Biochemist: His137 is the residue that catches my eye on this target, a cytochrome c from Hyphomicrobiales. In proteins of this family, a histidine like this one typically helps hold the heme. Around it lie Cys133, Gly134 and Gln138, with positive charge nearby from Arg47, Lys128 and Arg141. The binder is a nanobody, and both chains are numbered sequentially from their first residue.

Target sequence: MKRTLFVAGLVAFGVTAAIAQSNKVEQRQALMKEMGAQSRTLGGMLRGQAPFDAAQVQAGLKVFAENAQKAGPLFTEDTKGAEKTAALPALWDSKAQFDSILAKFGQDAQAAMASIKDEATMKAELPKVLQNCGTCHQTFRKS

Starting nanobody: DVQLQASGGGSVQAGGSLRLSCVASQNVADFMEVGWYRQVPGSQRERVALIIYEYKEYAGSVEGRFTISRDNAKNSIYLQMNNLKPEDSAVYYCRAWDMPFYWGQGTQVTVSS

The predicted pose of the binder on its target:
Amino acid sequence: MKRTLFVAGLVAFGVTAAIAQSNKVEQRQALMKEMGAQSRTLGGMLRGQAPFDAAQVQAGLKVFAENAQKAGPLFTEDTKGAEKTAALPALWDSKAQFDSILAKFGQDAQAAMASIKDEATMKAELPKVLQNCGTCHQTFRKS
Amino acid sequence: DVQLQASGGGSVQAGGSLRLSCVASQNVADFMEVGWYRQVPGSQRERVALIIYEYKEYAGSVEGRFTISRDNAKNSIYLQMNNLKPEDSAVYYCRAWDMPFYWGQGTQVTVSS
């Protein structure tokens, strides 16, 4: 009985830690999914497949700025080996570089909210914001 | 399934020119980003040039010498490389991004002094 309770306690502790790890991975994946949806909407405008909509551009940029800020803290060391992570180990090997790219992305999104007033400024500025997606994913995301 | 096929590599003397081509199996205008990367043995692939919709960007080491372009009617992406230097010698890869990334086969560029 005492040994069974000890083993059961260790299993409960291990299960609690795995649940906490999985929650961080799921949360950052949800943030990325939201940004992906906004990228597709904004990309449609840049390709001329949808008309320019200033409100949608502002909403997408806000999602980028907010989710960039929320995502960084979710890439903790305990999630490096998570079974379902899309992140490469290189992210944690170069965490400062990852954090810097993510911060630049958020800053670029905020700056674009101020500078994009019409379709012309969107075409000039929005691609620079979107470039951050590829820059980060090339180094830190599984293909 | 997206396929990219790069070609146009070869050997040239320093100061020479080459034009790389990359043909995609679908409309290149549908990608968020298209571009060219290069790799020397033992190093990571480095970005050379990209197009994000209408915006073009170049690595500092090639700016003013290389020009990226695309021809949507031919589903093709090009890299015009002028005033080539020995340090431009590498395997060049085209890439398309629309989550996930799609890579072309490499094409070798060799620049002799």
């Amino acid at each position: 009985m005492k040994r069974t309770l000890f083993v059961a306690g260790l299993v409960a502790f291990g299960v609690t830690a795995a649940i906490a790890q999985s929650n961080k991975v799921e949360q950052r994946q949800a943030l990325m999914k939201e940004m992906g949806a906004q990228s597709r909407t904004l990309g449609g405008m840049l390709r001329g497949q949808a008309p320019f909509d200033a409100a949608q551009v502002q909403a997408g940029l806000k999602v980028f700025a907010e989710n960039a800020q929320k995502a960084g803290p979710l890439f903790t060391e305990d999630t490096k080996g998570a079974e379902k992570t899309a992140a490469l180990p290189a992210l944690w090997d170069s965490k400062a570089q990852f954090d810097s790219i993510l911060a630049k992305f958020g800053q670029d999104a905020q700056a674009a909210m101020a500078s994009i007033k019409d379709e012309a400024t969107m075409k000039a500025e929005l691609p620079k914001v979107l470039q951050n997606c590829g820059t980060c994913h090339q180094t830190f995301r599984k293909s | 399934d997206v396929q990219l096929q790069a070609s146009g590599g070869g050997s040239v003397q320093a100061g020479g020119s080459l034009r790389l081509s990359c043909v995609a199996s679908q409309n290149v205008a549908d990608f968020m980003e298209v571009g060219w990367y290069r790799q020397v043995p033992g190093s990571q692939r480095e970005r050379v040039a990209l197009i994000i919709y209408e915006y073009k960007e170049y690595a500092g080491s090639v700016e003013g010498r290389f020009t990226i372009s695309r021809d949507n009617a031919k589903n093709s992406i090009y890299l015009q490389m002028n005033n080539l230097k020995p340090e431009d010698s590498a395997v060049y890869y085209c890439r398309a991004w629309d989550m996930p990334f799609y890579w072309g086969q490499g094409t070798q560029v060799t620049v002799s002094s």

Structural biologist: One caution first: the structures and binding outcomes here are all computed, not measured, and any of them may be mistaken. The starting nanobody also has no reliably modelled position on the target, so early contacts can't be read. It is the first incumbent, and each round is judged against the incumbent of the moment.

Biochemist: Begin with CDR2, the second binding loop. What would you expect tyrosine 55 to serine to do to the strength of binding, if anything?

Structural biologist: Probably weaken it, so the starting design remains the incumbent. Neither version has a dependable placement, so no contact explains the result. Serine does give up a large aromatic ring, and that loss may matter.

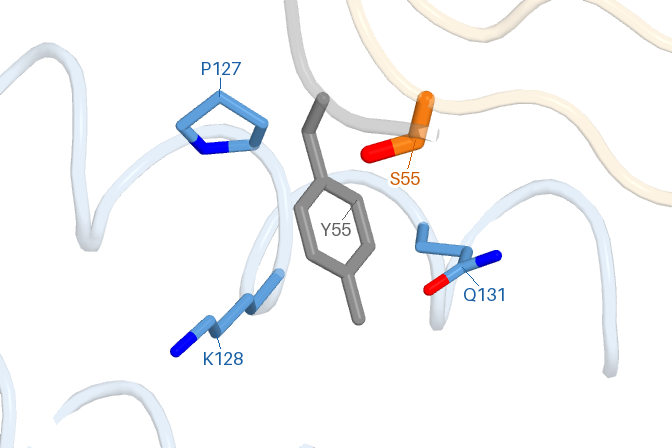
Tyrosine 55 to serine, with the old side chain in gray, the new one in orange, and target residues Pro127, Lys128 and Gln131 in blue. The close-ups each come from a single predicted structure, whose polar contacts are dashed; the text counts only contacts that most of the models share.

Biochemist: Two positions earlier in the same loop, after tyrosine 53 to leucine, is predicted binding going down?

Structural biologist: Yes, it is predicted to go down, and the incumbent stands. Again there is no trustworthy pose before or after. Leucine is still greasy but has neither ring nor hydroxyl, so one of those may be what is missed.

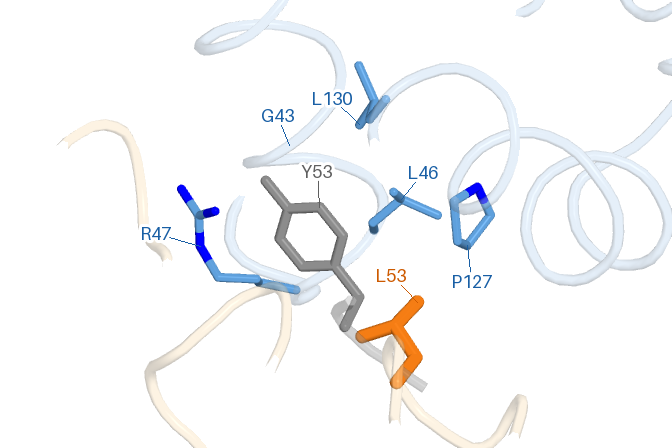
Tyrosine 53 to leucine, shown with target residues Gly43, Leu46, Arg47, Pro127 and Leu130.

Biochemist: I only have budget for variants predicted to bind better. Does isoleucine 52 to valine, also in CDR2, qualify?

Structural biologist: It doesn't; predicted binding is about flat, and the replacement is not carried forward. The contacts can't be resolved in either version. Both side chains are branched and greasy, valine being slightly smaller, so a small effect is plausible.

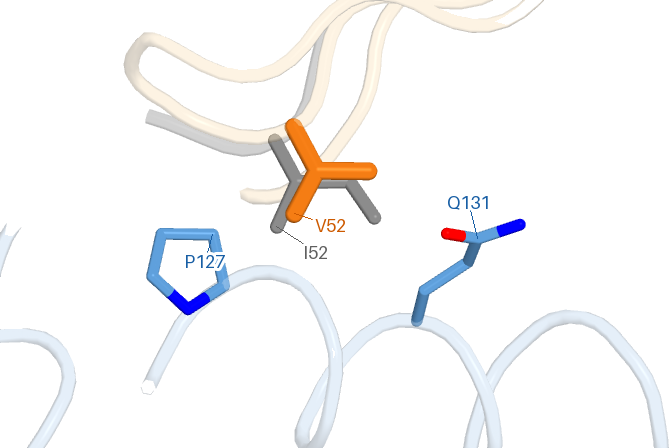
Isoleucine 52 to valine, shown with target residues Pro127 and Gln131.

Biochemist: Now a pair: glutamate 33 to arginine in CDR1, with tyrosine 53 to serine in CDR2. Should I prioritize it when choosing which binders to make?

Structural biologist: No, deprioritize it; binding is predicted to fall, and the incumbent is unchanged. With no reliable pose on either side, the blame can't be divided. Arginine reverses the charge at 33, which may sit poorly near a target surface rich in positive charge.

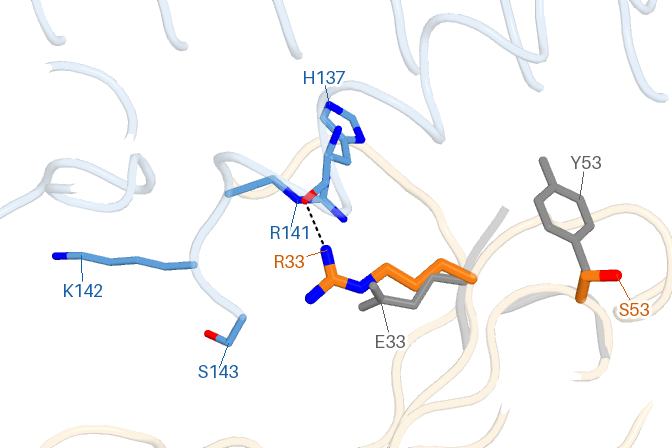
Glutamate 33 to arginine and tyrosine 53 to serine, shown with target residues His137, Arg141, Lys142 and Ser143.

Biochemist: In CDR3, the third binding loop, would tryptophan 97 to tyrosine make the binder better?

Structural biologist: Probably, yes, and it becomes the new incumbent. Tryptophan 97 has no dependable placement to compare with. Tyr97 is modelled against the target's Cys133 and Gly134, with a hydrogen bond to His137. Tyrosine combines an aromatic face with a hydroxyl, a mix that seems to suit this patch.

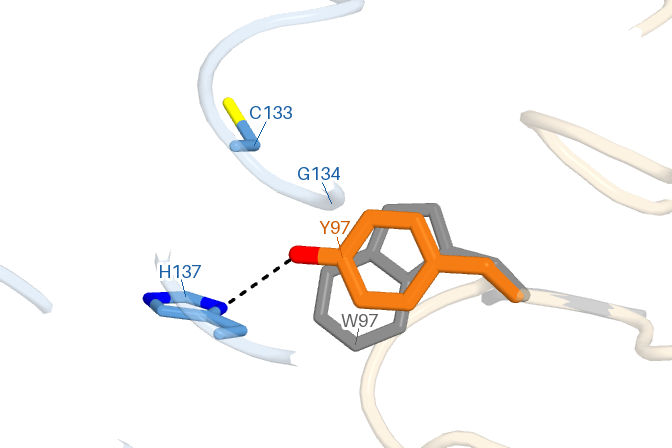
Tryptophan 97 to tyrosine, shown with target residues Cys133, Gly134 and His137.

Biochemist: Keeping Tyr97, take two CDR1 replacements together: alanine 29 to glutamate and glutamate 33 to glutamine. Would that be a step backward?

Structural biologist: Yes, predicted binding worsens by a large margin, so both are dropped. In the incumbent, Ala29 only grazes the target's Arg47, and Glu33 makes slight contact with Gln131 and Gly134. With the pair in place, the model loses its reliable pose. Those light contacts don't explain so large a drop, especially as a negative Glu29 might be expected to suit a positive arginine.

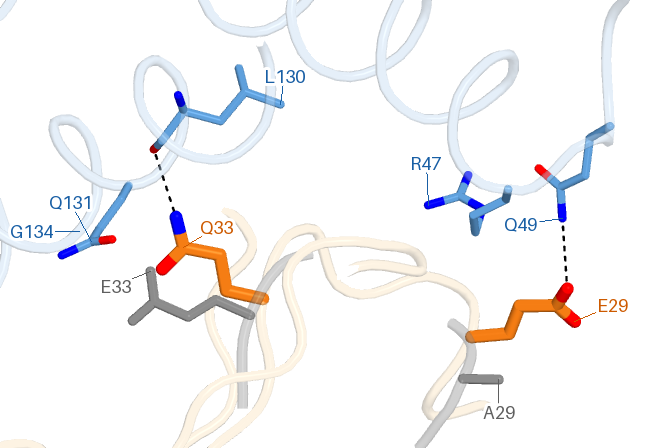
Alanine 29 to glutamate and glutamate 33 to glutamine, shown with target residues Arg47, Gln49, Leu130, Gln131 and Gly134.

Biochemist: And alanine 29 to tryptophan on its own? What would you expect it to do to binding?

Structural biologist: Probably strengthen it; Trp29 joins Tyr97 in the incumbent. Where alanine grazes the target's Arg47, tryptophan lies against it, and its side chain hydrogen-bonds to that residue's backbone. There is a cost: the binder's Met32 no longer packs on Leu130 and Cys133, and the binder's own Arg47 loses a hydrogen bond to Thr135. The broad aromatic surface probably repays that.

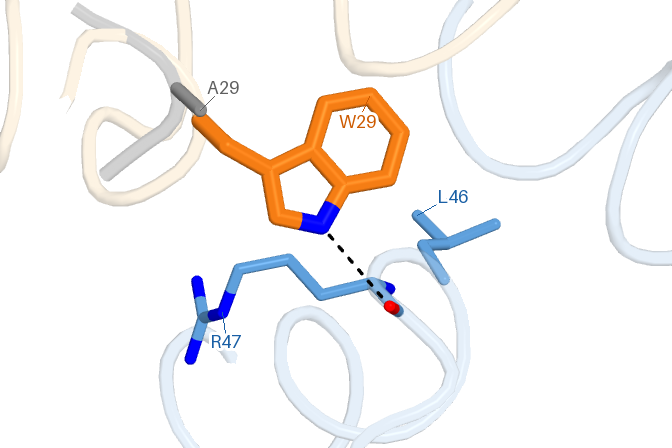
Alanine 29 to tryptophan, shown with target residues Leu46 and Arg47.

Biochemist: Next, tyrosine 55 to methionine in CDR2 with phenylalanine 101 to proline in CDR3. Is predicted binding going down?

Structural biologist: Yes, and steeply, so the incumbent keeps both aromatics. Tyr55 rests on Pro127 and Lys128, while Phe101 covers Gly134, His137 and Gln138. The variant has no reliable pose. Two aromatic contacts are removed at once, which may be why, but this round can't say which matters more.

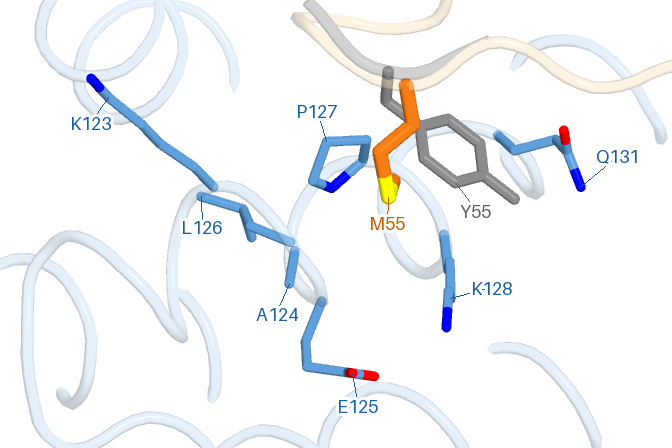
Tyrosine 55 to methionine and phenylalanine 101 to proline, shown with target residues Lys123, Ala124, Glu125, Leu126, Pro127, Lys128 and Gln131.

Biochemist: Does the CDR2 pair tyrosine 53 to serine and tyrosine 55 to glycine qualify for a budget that covers only predicted improvements?

Structural biologist: It doesn't; predicted binding falls sharply, and the incumbent holds. Tyr53 packs on Gly43, Leu46 and the target's Arg47, and also hydrogen-bonds to that arginine. Tyr55 covers Pro127 and Lys128. Without both rings the pose is no longer dependable, probably because so much contact surface goes, though the two losses can't be separated here.

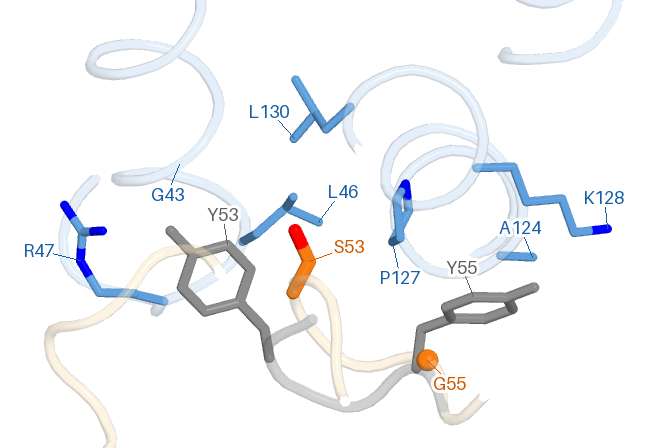
Tyrosine 53 to serine and tyrosine 55 to glycine, shown with target residues Gly43, Leu46, Arg47, Ala124, Pro127, Lys128 and Leu130.

Biochemist: Should I prioritize tryptophan 29 to serine in CDR1 together with glutamate 57 to lysine in CDR2?

Structural biologist: No, leave it low on the list; binding is predicted to drop, and neither replacement is kept. Ser29 merely brushes the target's Arg47, without the packing or hydrogen bond of Trp29. Lys57 has only a glancing contact with Gln131, where Glu57 hydrogen-bonds. Met32 regains its packing on Leu130 and Cys133, but that evidently doesn't compensate. Serine's small size may be part of the problem; the pair hides each share.

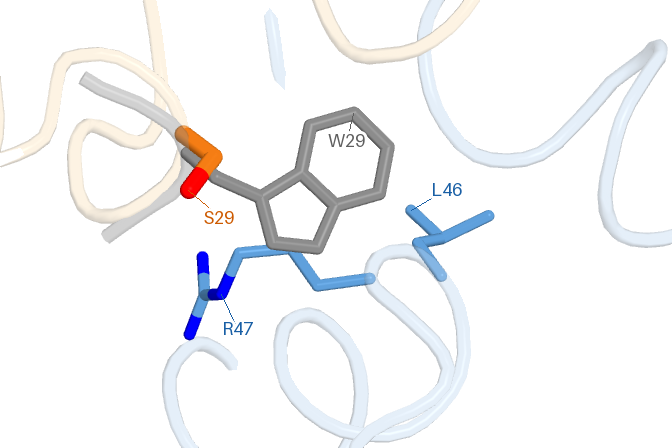
Tryptophan 29 to serine, from the round that also changes glutamate 57 to lysine, shown with target residues Leu46 and Arg47.

Biochemist: Would proline 100 to aspartate in CDR3 make the binder better?

Structural biologist: Probably not; it looks about unchanged, so Pro100 stays in the incumbent. Proline has no steady contact with the target, and Asp100 touches Arg141 only lightly. The model also shows hydrogen bonds from the binder's Arg47 to Thr135 and from the backbone of Met99 to Arg141. Opposite charges should attract, but so slight a contact may add little.

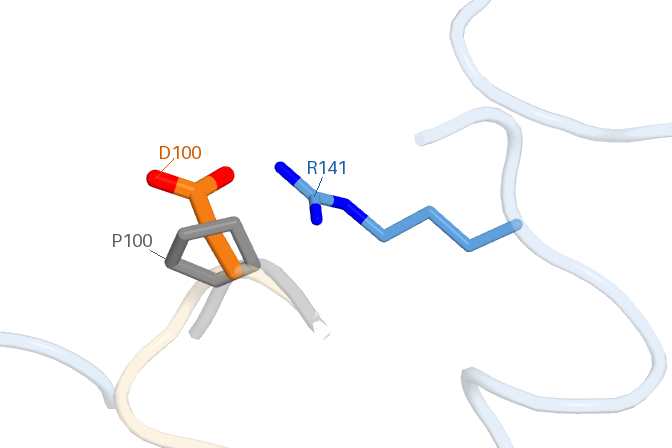
Proline 100 to aspartate, shown with target residue Arg141.

Biochemist: Would methionine 32 to glutamine in CDR1, paired with methionine 99 to glycine in CDR3, be a step backward?

Structural biologist: No, a step forward by prediction, and both enter the incumbent. Met32 has only marginal contact with Ser39 and Leu130; the side chain of Gln32 hydrogen-bonds to the backbone of Leu130. Met99 lightly touches Gly36 and Arg141, whereas Gly99 uses its own backbone to hydrogen-bond to Arg141. The binder's Trp103 also now packs on Gln138. Glutamine's polar end plausibly helps, but the credit belongs to the pair.

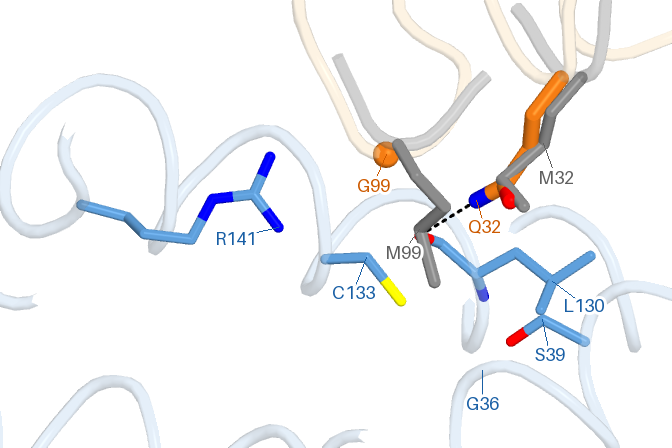
Methionine 32 to glutamine and methionine 99 to glycine, shown with target residues Gly36, Ser39, Leu130, Cys133 and Arg141.

Biochemist: Take tyrosine 55 to glycine alone. What do you expect for binding?

Structural biologist: Probably a large weakening; Tyr55 stays. Its packing on Pro127 and Lys128 disappears, and so does any reliable pose. Here the loss belongs to position 55 alone. Glycine has no side chain to cover that patch, which is the likely reason.

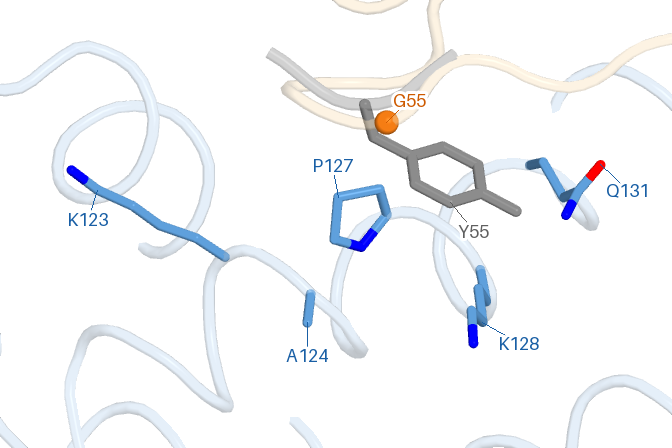
Tyrosine 55 to glycine, shown with target residues Lys123, Ala124, Pro127, Lys128 and Gln131.

Biochemist: Back to isoleucine 52 to valine, now in the improved incumbent. Does predicted binding go down?

Structural biologist: No, it goes up instead, and Val52 is carried forward. Both side chains pack on Pro127 and Gln131, and the binder's Arg47 even loses a hydrogen bond to Gln131. The contacts therefore don't explain the gain. The same replacement is about neutral in the starting design, so its value seems to depend on its surroundings.

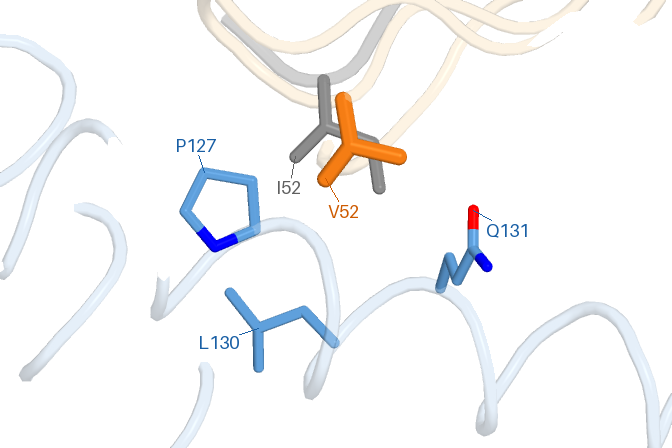
Isoleucine 52 to valine, shown with target residues Pro127, Leu130 and Gln131.

Biochemist: Does glycine 99 to asparagine, in CDR3, qualify as a predicted improvement?

Structural biologist: It doesn't; binding is predicted to go down, and Gly99 remains. Glycine's backbone hydrogen bond to Arg141 gives way to one from the asparagine side chain. Since a hydrogen bond to the same residue survives, the listed contacts don't account for the decline.

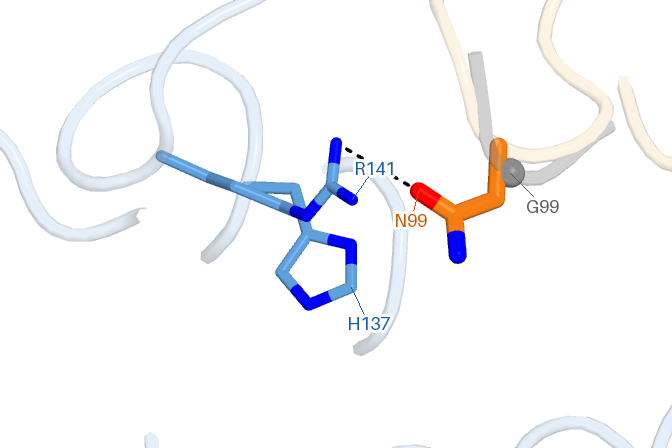
Glycine 99 to asparagine, shown with target residues His137 and Arg141.

Biochemist: Should I prioritize leucine 50 to phenylalanine in CDR2 with tyrosine 97 to glycine in CDR3?

Structural biologist: No, put it aside; predicted binding falls far, and the incumbent is untouched. Phe50 still packs on Gln131, as Leu50 does. Gly97 has no steady contact, so the packing on Cys133, Gly134 and His137 is gone, along with the hydrogen bond to His137. Glu57 and Arg95 lose hydrogen bonds to Gln131 and Gln138, and Phe101 no longer packs on Gln138. Gln32 gains packing on Leu130. Losing the tyrosine side chain is the likelier cause, but the pair doesn't prove it.

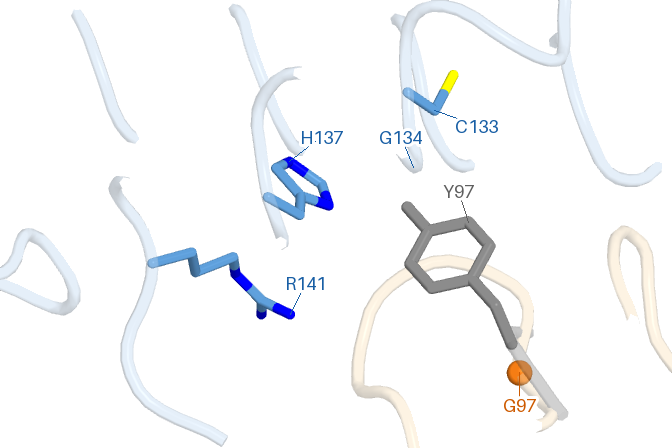
Tyrosine 97 to glycine, from the round that also changes leucine 50 to phenylalanine, shown with target residues Cys133, Gly134, His137 and Arg141.

Biochemist: So which design stands at the end?

Structural biologist: The one carrying Trp29, Gln32, Val52, Tyr97 and Gly99. It is predicted to bind far better than the starting nanobody, with moderate confidence in its modelled interface.

Final nanobody: DVQLQASGGGSVQAGGSLRLSCVASQNVWDFQEVGWYRQVPGSQRERVALIVYEYKEYAGSVEGRFTISRDNAKNSIYLQMNNLKPEDSAVYYCRAYDGPFYWGQGTQVTVSS

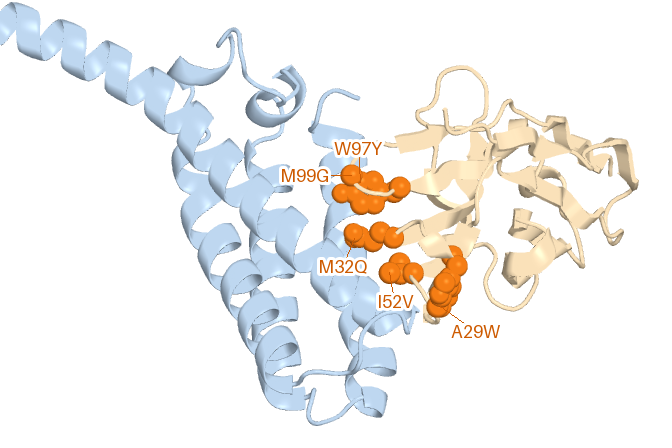
The whole final complex, with the target in pale blue, the binder in pale orange, and side chains that differ from the start as orange spheres.

Biochemist: What does this target want from a binder?

Structural biologist: The predictions favor aromatic side chains at several points. Tyr55 on Pro127 and Lys128 has the clearest support: serine and glycine each fail alone, and methionine fails in a pair. Tyr53, against Gly43, Leu46 and the target's Arg47, also looks worth keeping; leucine alone is worse. At 97, tyrosine beats tryptophan beside Cys133, Gly134 and His137. At 29, tryptophan beats alanine against the target's Arg47. Phe101 covers Gly134, His137 and Gln138, but its only test is in a pair.

Polar groups fill the gaps. Gln32 reaches the backbone of Leu130, Glu57 and Arg95 hydrogen-bond to Gln131 and Gln138, and Gly99 offers its backbone to Arg141. Gln32 and Gly99 arrive together, so their separate worth is unknown, though asparagine at 99 is worse. Val52 is a modest, compact fit that helps only in the later design.

What to avoid, on these predictions, is trimming the aromatics to small side chains, above all at 55. I'd also be wary of changing Glu33, though both of its replacements are tested only in pairs. And a new contact isn't a gain in itself: Asp100 touches Arg141 and leaves predicted binding about where it was.